The target is prephenate dehydrogenase from Paraferrimonas.

Target sequence: MATDTVLAQIRASLQTAYRQVHDADKTLEQLGQKGHANFGKIFKADQGFTAESNRFMPYLEEVVSDYDKLAASEQLDPEQLKPLVSKLGLLLNTLAQFKQQLSGAQKSQS

Starting minibinder sequence: MKKEKRKELKKRKKEFQKLMEKFEKEAFDEELIKVLIEEAKKLFKLYEEIAEEADEDEEEIIDELEDLIESLAEFIKVLAALKDFFKEAKQ

All structures and binding effects described here are computed predictions rather than measurements.

The first mutant carries M20A in binder helix 1, where the methionine lies against target V85, S86, G89 and L90 and forms a backbone hydrogen bond with S86. Predicted binding deteriorates versus the starting design, which remains the reference. The mutant cannot be placed reliably on the target, so lost nonpolar packing is only a possible explanation.

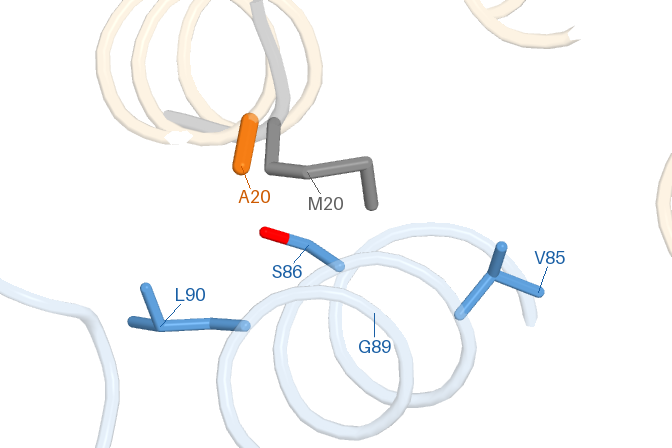
M20A beside target V85, S86, G89 and L90, with the old side chain gray, the new one orange and target residues blue. Here and below, any dashes link polar atoms that lie close in one sampled model; the text follows the consensus of the predictions, so the two can differ.

L68I alters a helix 3 leucine that rests on target A96. Predicted affinity increases greatly, and the mutant becomes the reference. Isoleucine keeps A96 and adds target K99, although binder K13 loses its contacts with A96 and binder S71 its hydrogen bond to target Q20. The β-branched side chain may fit better against the aliphatic part of K99.

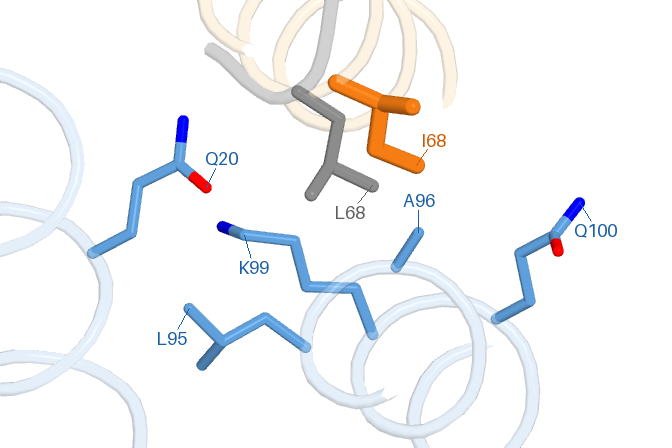
L68I with target Q20, L95, A96, K99 and Q100.

E26Q/Y47G changes a loop glutamate with a backbone hydrogen bond to target K82 and a helix 2 tyrosine that grazes target A96 and Q100. The pair severely hurts modeled binding and is discarded. Q26 keeps the bond, but despite gains elsewhere, binder E58 loses its salt bridge to target K107 and binder I68 its contact with target K99. Glycine may destabilize helix 2, though neither change is tested alone.

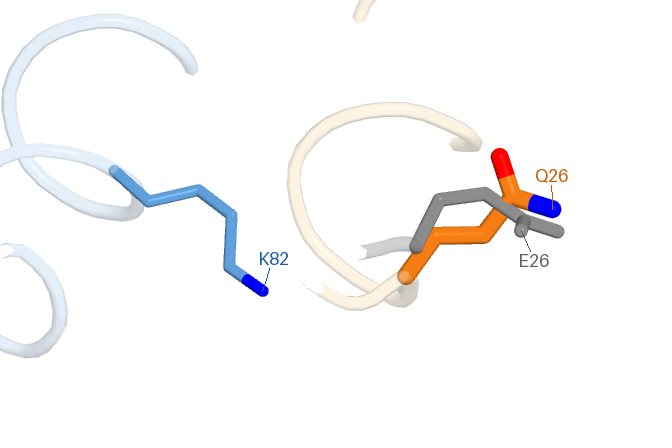
E26Q with target K82.

F75I replaces a helix 3 ring seated against target V85, L88, G89 and L92. Predicted affinity goes down, and F75 is retained. Isoleucine reaches only target L92 and N93, which suggests that it is too short to span the nonpolar patch around G89, where the absence of a side chain leaves room for a ring.

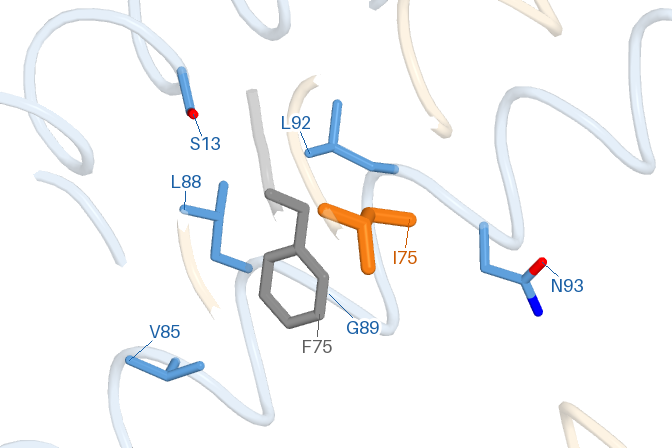
F75I with target S13, V85, L88, G89, L92 and N93.

E24Q/V78P alters a helix 1 glutamate touching target S86 and a helix 3 valine touching target Q9 and I10. It is predicted to make a far poorer binder than the reference and is dropped. No reliable binding mode emerges. Proline lacks the amide hydrogen needed within a helix, making it the likelier cause, but E24Q may contribute.

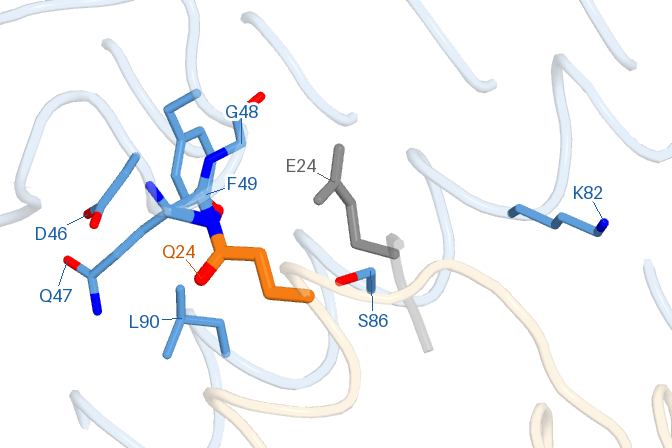
E24Q with target D46, Q47, G48, F49, K82, S86 and L90.

K13Q replaces a helix 1 lysine that has a backbone hydrogen bond to target N93. Computed binding improves, and the change joins the reference. Glutamine preserves that bond and contacts target Q97, while binder E24 gains target P83 and binder S71 regains its bond to target Q20. A neutral amide may suit this amide-rich stretch better than a positive charge.

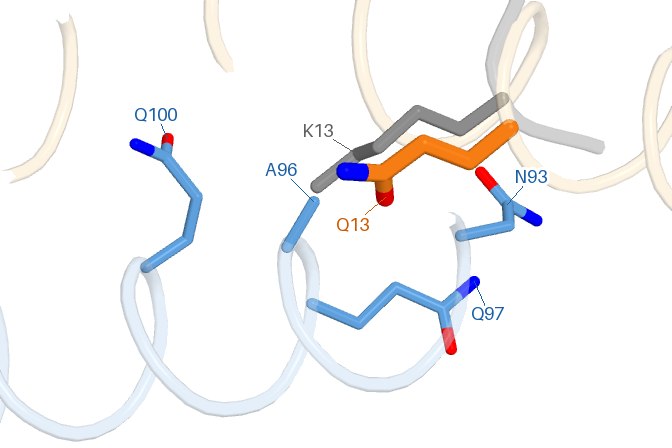
K13Q with target N93, A96, Q97 and Q100.

M20A/K77N shortens the binder methionine, now lying on target S86, G89 and L90, and a helix 3 lysine touching target Q9. Predicted affinity roughly matches the reference, which is kept. A20 retains L90 and the backbone bond to S86, while N77 only brushes Q9. Methionine thus appears dispensable here, unlike in the starting design; either the intervening changes or K77N could account for the difference.

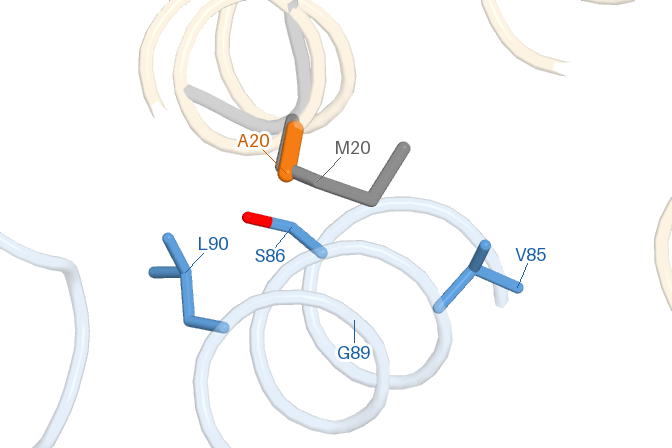
M20A with target V85, S86, G89 and L90.

F23L/I61R changes a helix 1 phenylalanine against target K82 and V85 and a helix 3 isoleucine against target S103. The pair helps predicted binding, and both changes are carried forward. L23 contacts V85 and S86, R61 stays on S103, and binder F28 gains V85 as binder L82 loses it. Leucine may let the neighboring loop settle closer, and arginine may suit the polar surroundings of S103, but their contributions cannot be separated.

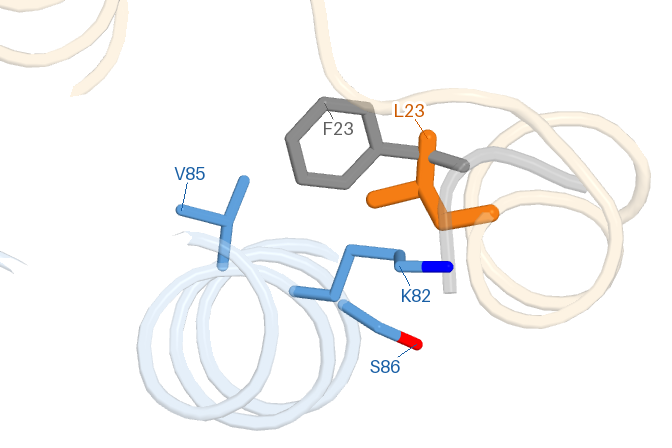
F23L with target K82, V85 and S86.

L82A trims a helix 3 leucine that meets target V6 and L81. Predicted affinity stays about the same, and the reference stands. Alanine scarcely reaches either residue, but new contacts, including binder L23 with target K82 and binder F86 with target P78, may compensate.

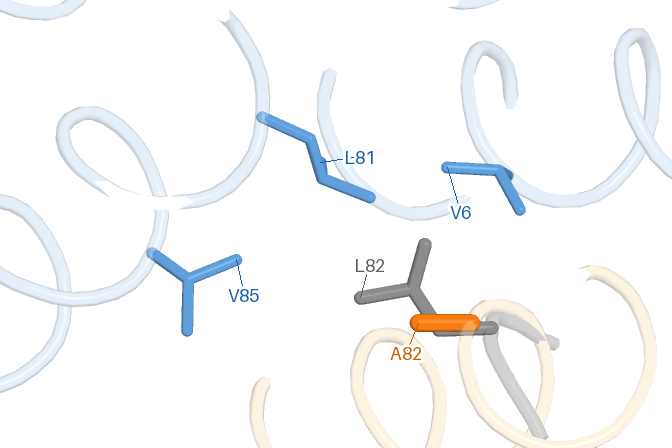
L82A with target V6, L81 and V85.

E26S replaces the loop glutamate that shares a backbone hydrogen bond with target K82. It is predicted to leave binding essentially unchanged and is not adopted. Serine keeps the bond, consistent with an interaction that depends little on the binder side chain.

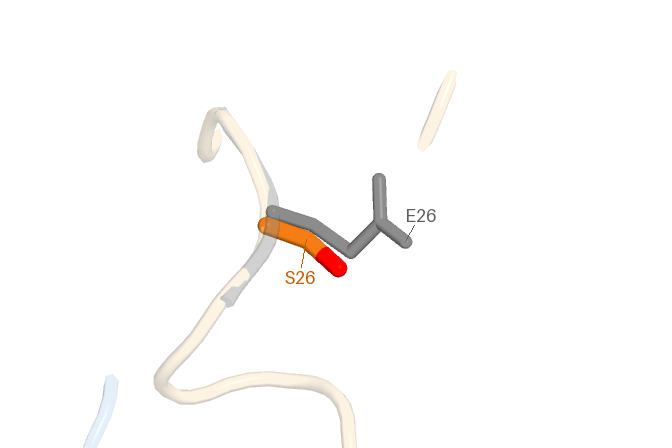
E26S, with no target residue near enough to be drawn.

E64N alters a helix 3 glutamate lying against target K99. Modeled binding holds steady, so the reference is kept. Asparagine maintains that contact and adds a hydrogen bond to target S103. Such a bond may yield little because it replaces bonds to water.

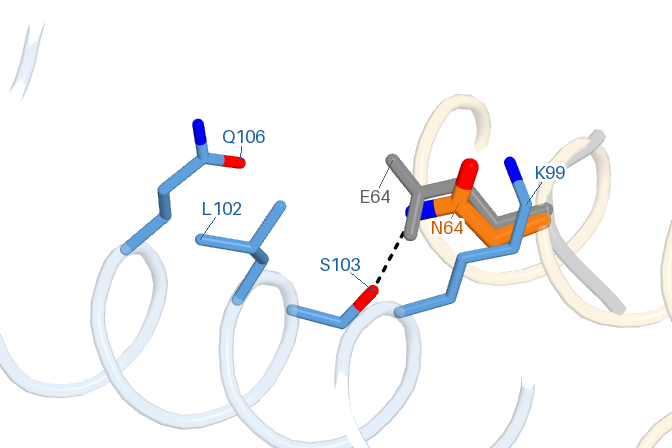
E64N with target K99, L102, S103 and Q106.

Y47S/E74R changes the tyrosine at the fringe of target A96 and Q100 and a helix 3 glutamate on target S13. Computed affinity is comparable to the reference, and neither change is kept. S47 has no persistent target contact, while R74 touches target A12 and S13. The tyrosine ring appears unnecessary here, which fits a backbone effect of glycine in E26Q/Y47G.

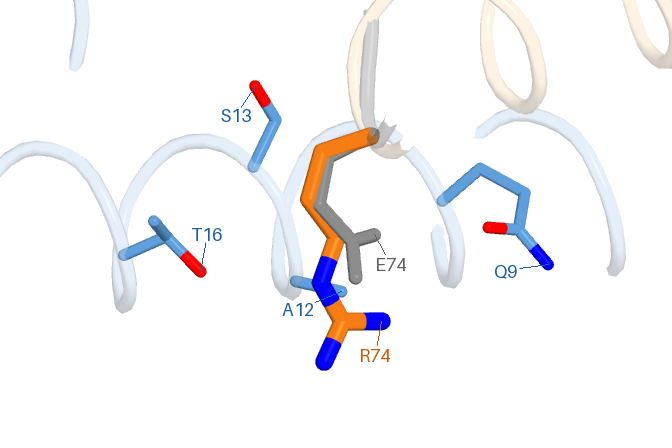
E74R with target Q9, A12, S13 and T16.

E64S shortens the binder glutamate that contacts target K99. It neither helps nor hurts predicted binding appreciably, and E64 stays. Serine hardly reaches K99, and the salt bridge from binder E58 to target K107 disappears, suggesting that neither interaction is essential.

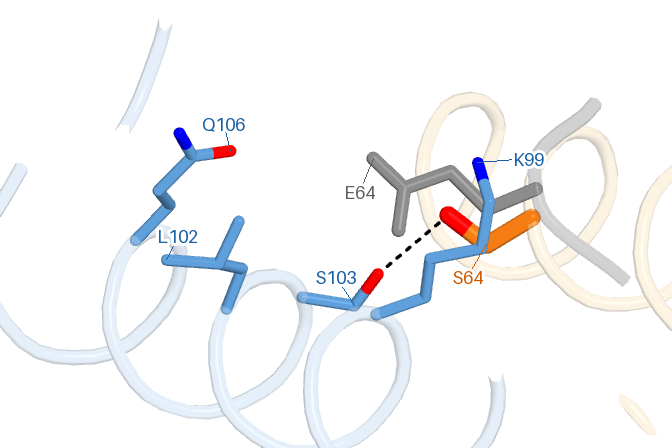
E64S with target K99, L102, S103 and Q106.

F85H replaces a ring near the end of helix 3 that touches target A2 and L76. Predicted affinity remains similar, and the reference is unchanged. Histidine keeps L76 but loses A2, so a smaller, more polar ring seems adequate at this edge.

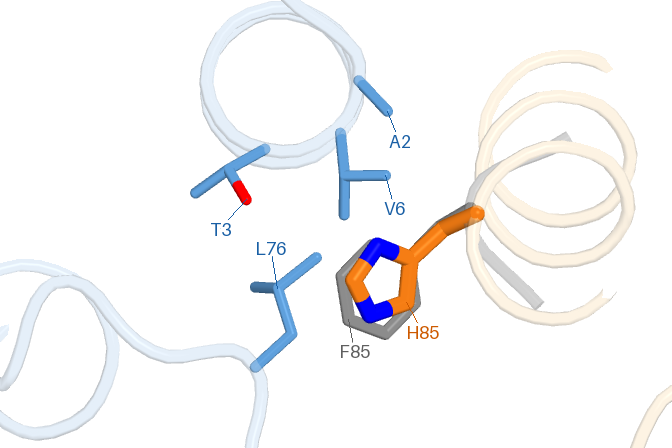
F85H with target A2, T3, V6 and L76.

L43T changes a helix 2 leucine in marginal contact with target N93. The mutant is expected to bind about as well as the reference and is not retained. Threonine makes no lasting target contact, but there was probably little to lose.

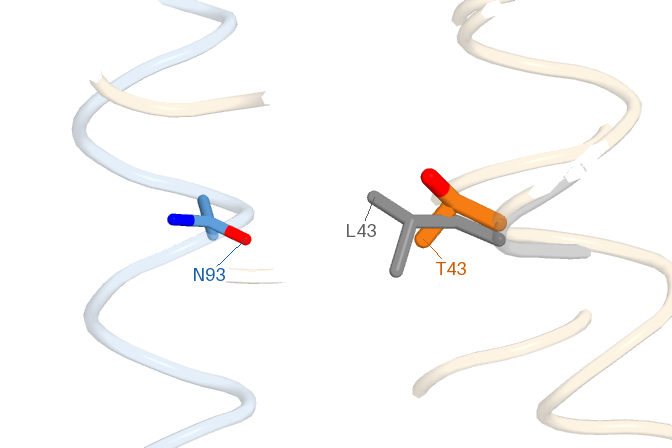
L43T with target N93.

E88L alters a helix 3 glutamate that only skims target A2. Predicted binding stays level, leaving the reference in place. Leucine is similarly peripheral, and its added hydrophobic surface presumably finds little to bury against.

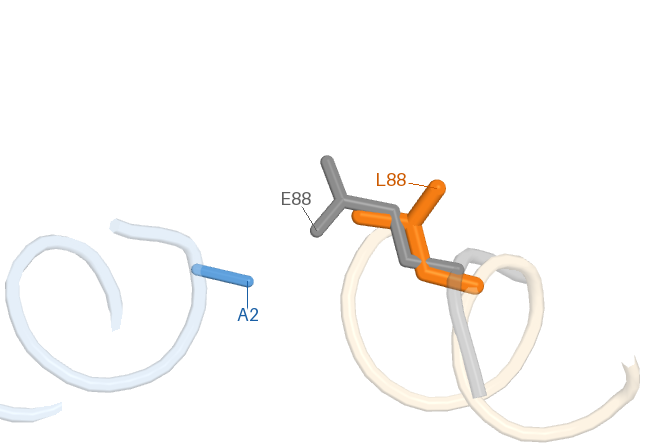
E88L with target A2.

L23P/L82Y replaces binder leucines that contact target V85 and S86, and target V6 and L81, respectively. Predicted affinity decreases sharply, and the pair is rejected. The complex cannot be modeled with confidence. Proline may distort the end of helix 1, and tyrosine may crowd a site that tolerates the smaller alanine; either or both could be responsible.

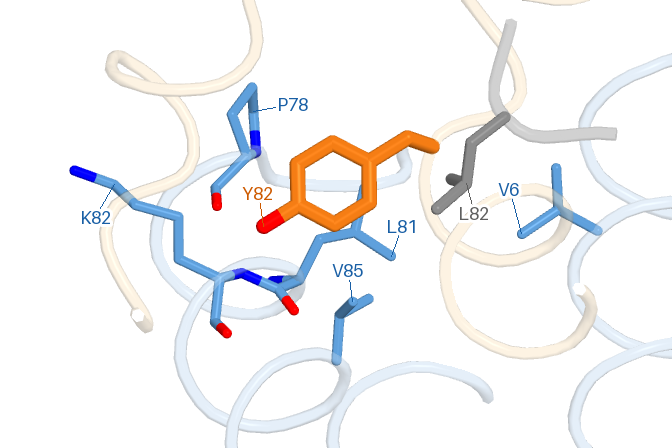
L82Y, superimposed on the earlier design's pose, with target V6, P78, L81, K82 and V85.

F16T/F85Q removes a helix 1 ring lying on target G89 and N93 and the helix 3 ring on target A2 and L76. The combination greatly hurts computed binding and is discarded. T16 retains only N93, and Q85 only L76. Because F85H also loses A2 without a clear penalty, uncovering G89 is the likelier cause, although glutamine may be less well tolerated than histidine.

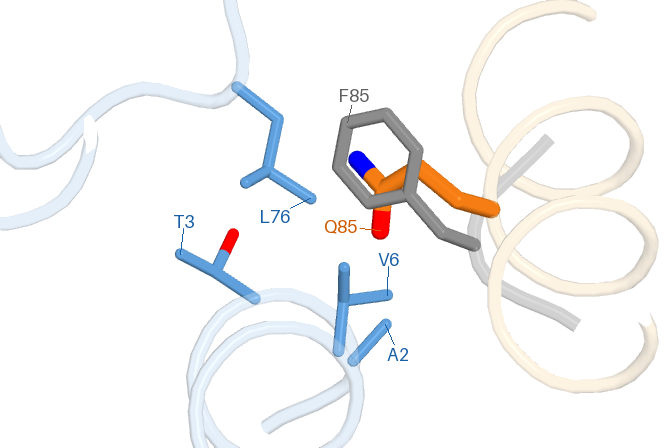
F85Q with target A2, T3, V6 and L76.

L36Q/L65F changes a helix 2 leucine with no persistent target contact and a helix 3 leucine that grazes target Q100. Predicted affinity goes down, and both leucines stay. Neither new residue engages the target steadily, so the contacts do not explain the loss. Disturbed packing within the binder is one possibility.

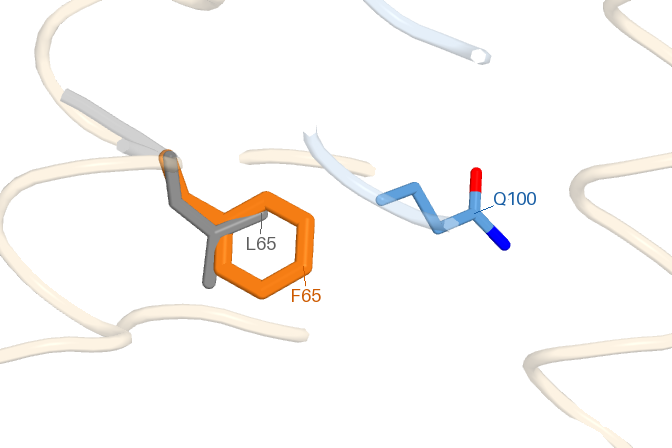
L65F with target Q100.

The best design overall is K13Q/F23L/I61R/L68I, which has a confidently modeled interface and is predicted to bind far better than the starting design.

Final sequence: MKKEKRKELKKRQKEFQKLMEKLEKEAFDEELIKVLIEEAKKLFKLYEEIAEEADEDEEERIDELEDIIESLAEFIKVLAALKDFFKEAKQ

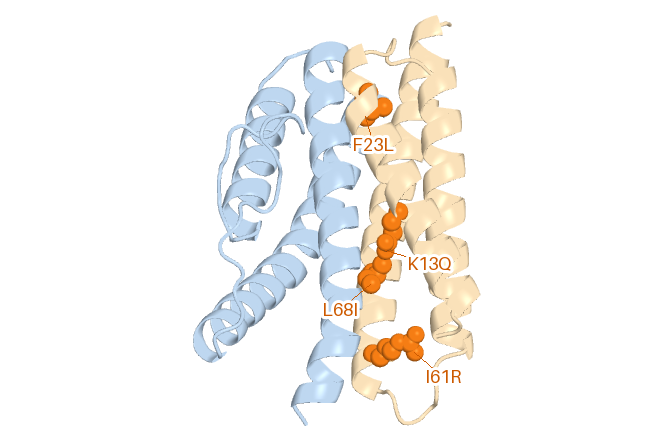
The final complex, with the target pale blue, the binder pale orange and side chains that differ from the start as orange spheres.

For this target, the predictions favor well-fitted nonpolar side chains along the target helix from V85 to K99. The clearest preferences in the binder are isoleucine at 68, against target A96 and K99, and phenylalanine at 75, over target V85, L88, G89 and L92. Glutamine is preferred to lysine at 13, beside the amides of target N93 and Q97. Paired changes give less direct support for phenylalanine at 16, leucine at 23 together with arginine at 61, and valine at 78, while the value of methionine at 20 depends on context.

Binder positions 26, 43, 64, 82, 85 and 88 each accept at least one substitution without predicted gain or loss, and an extra polar contact at the margin brings no evident benefit. The predictions argue against shrinking the rings over target G89 and, with the uncertainty of paired changes, against placing proline or glycine within the helices or replacing leucines that may support the binder's own fold.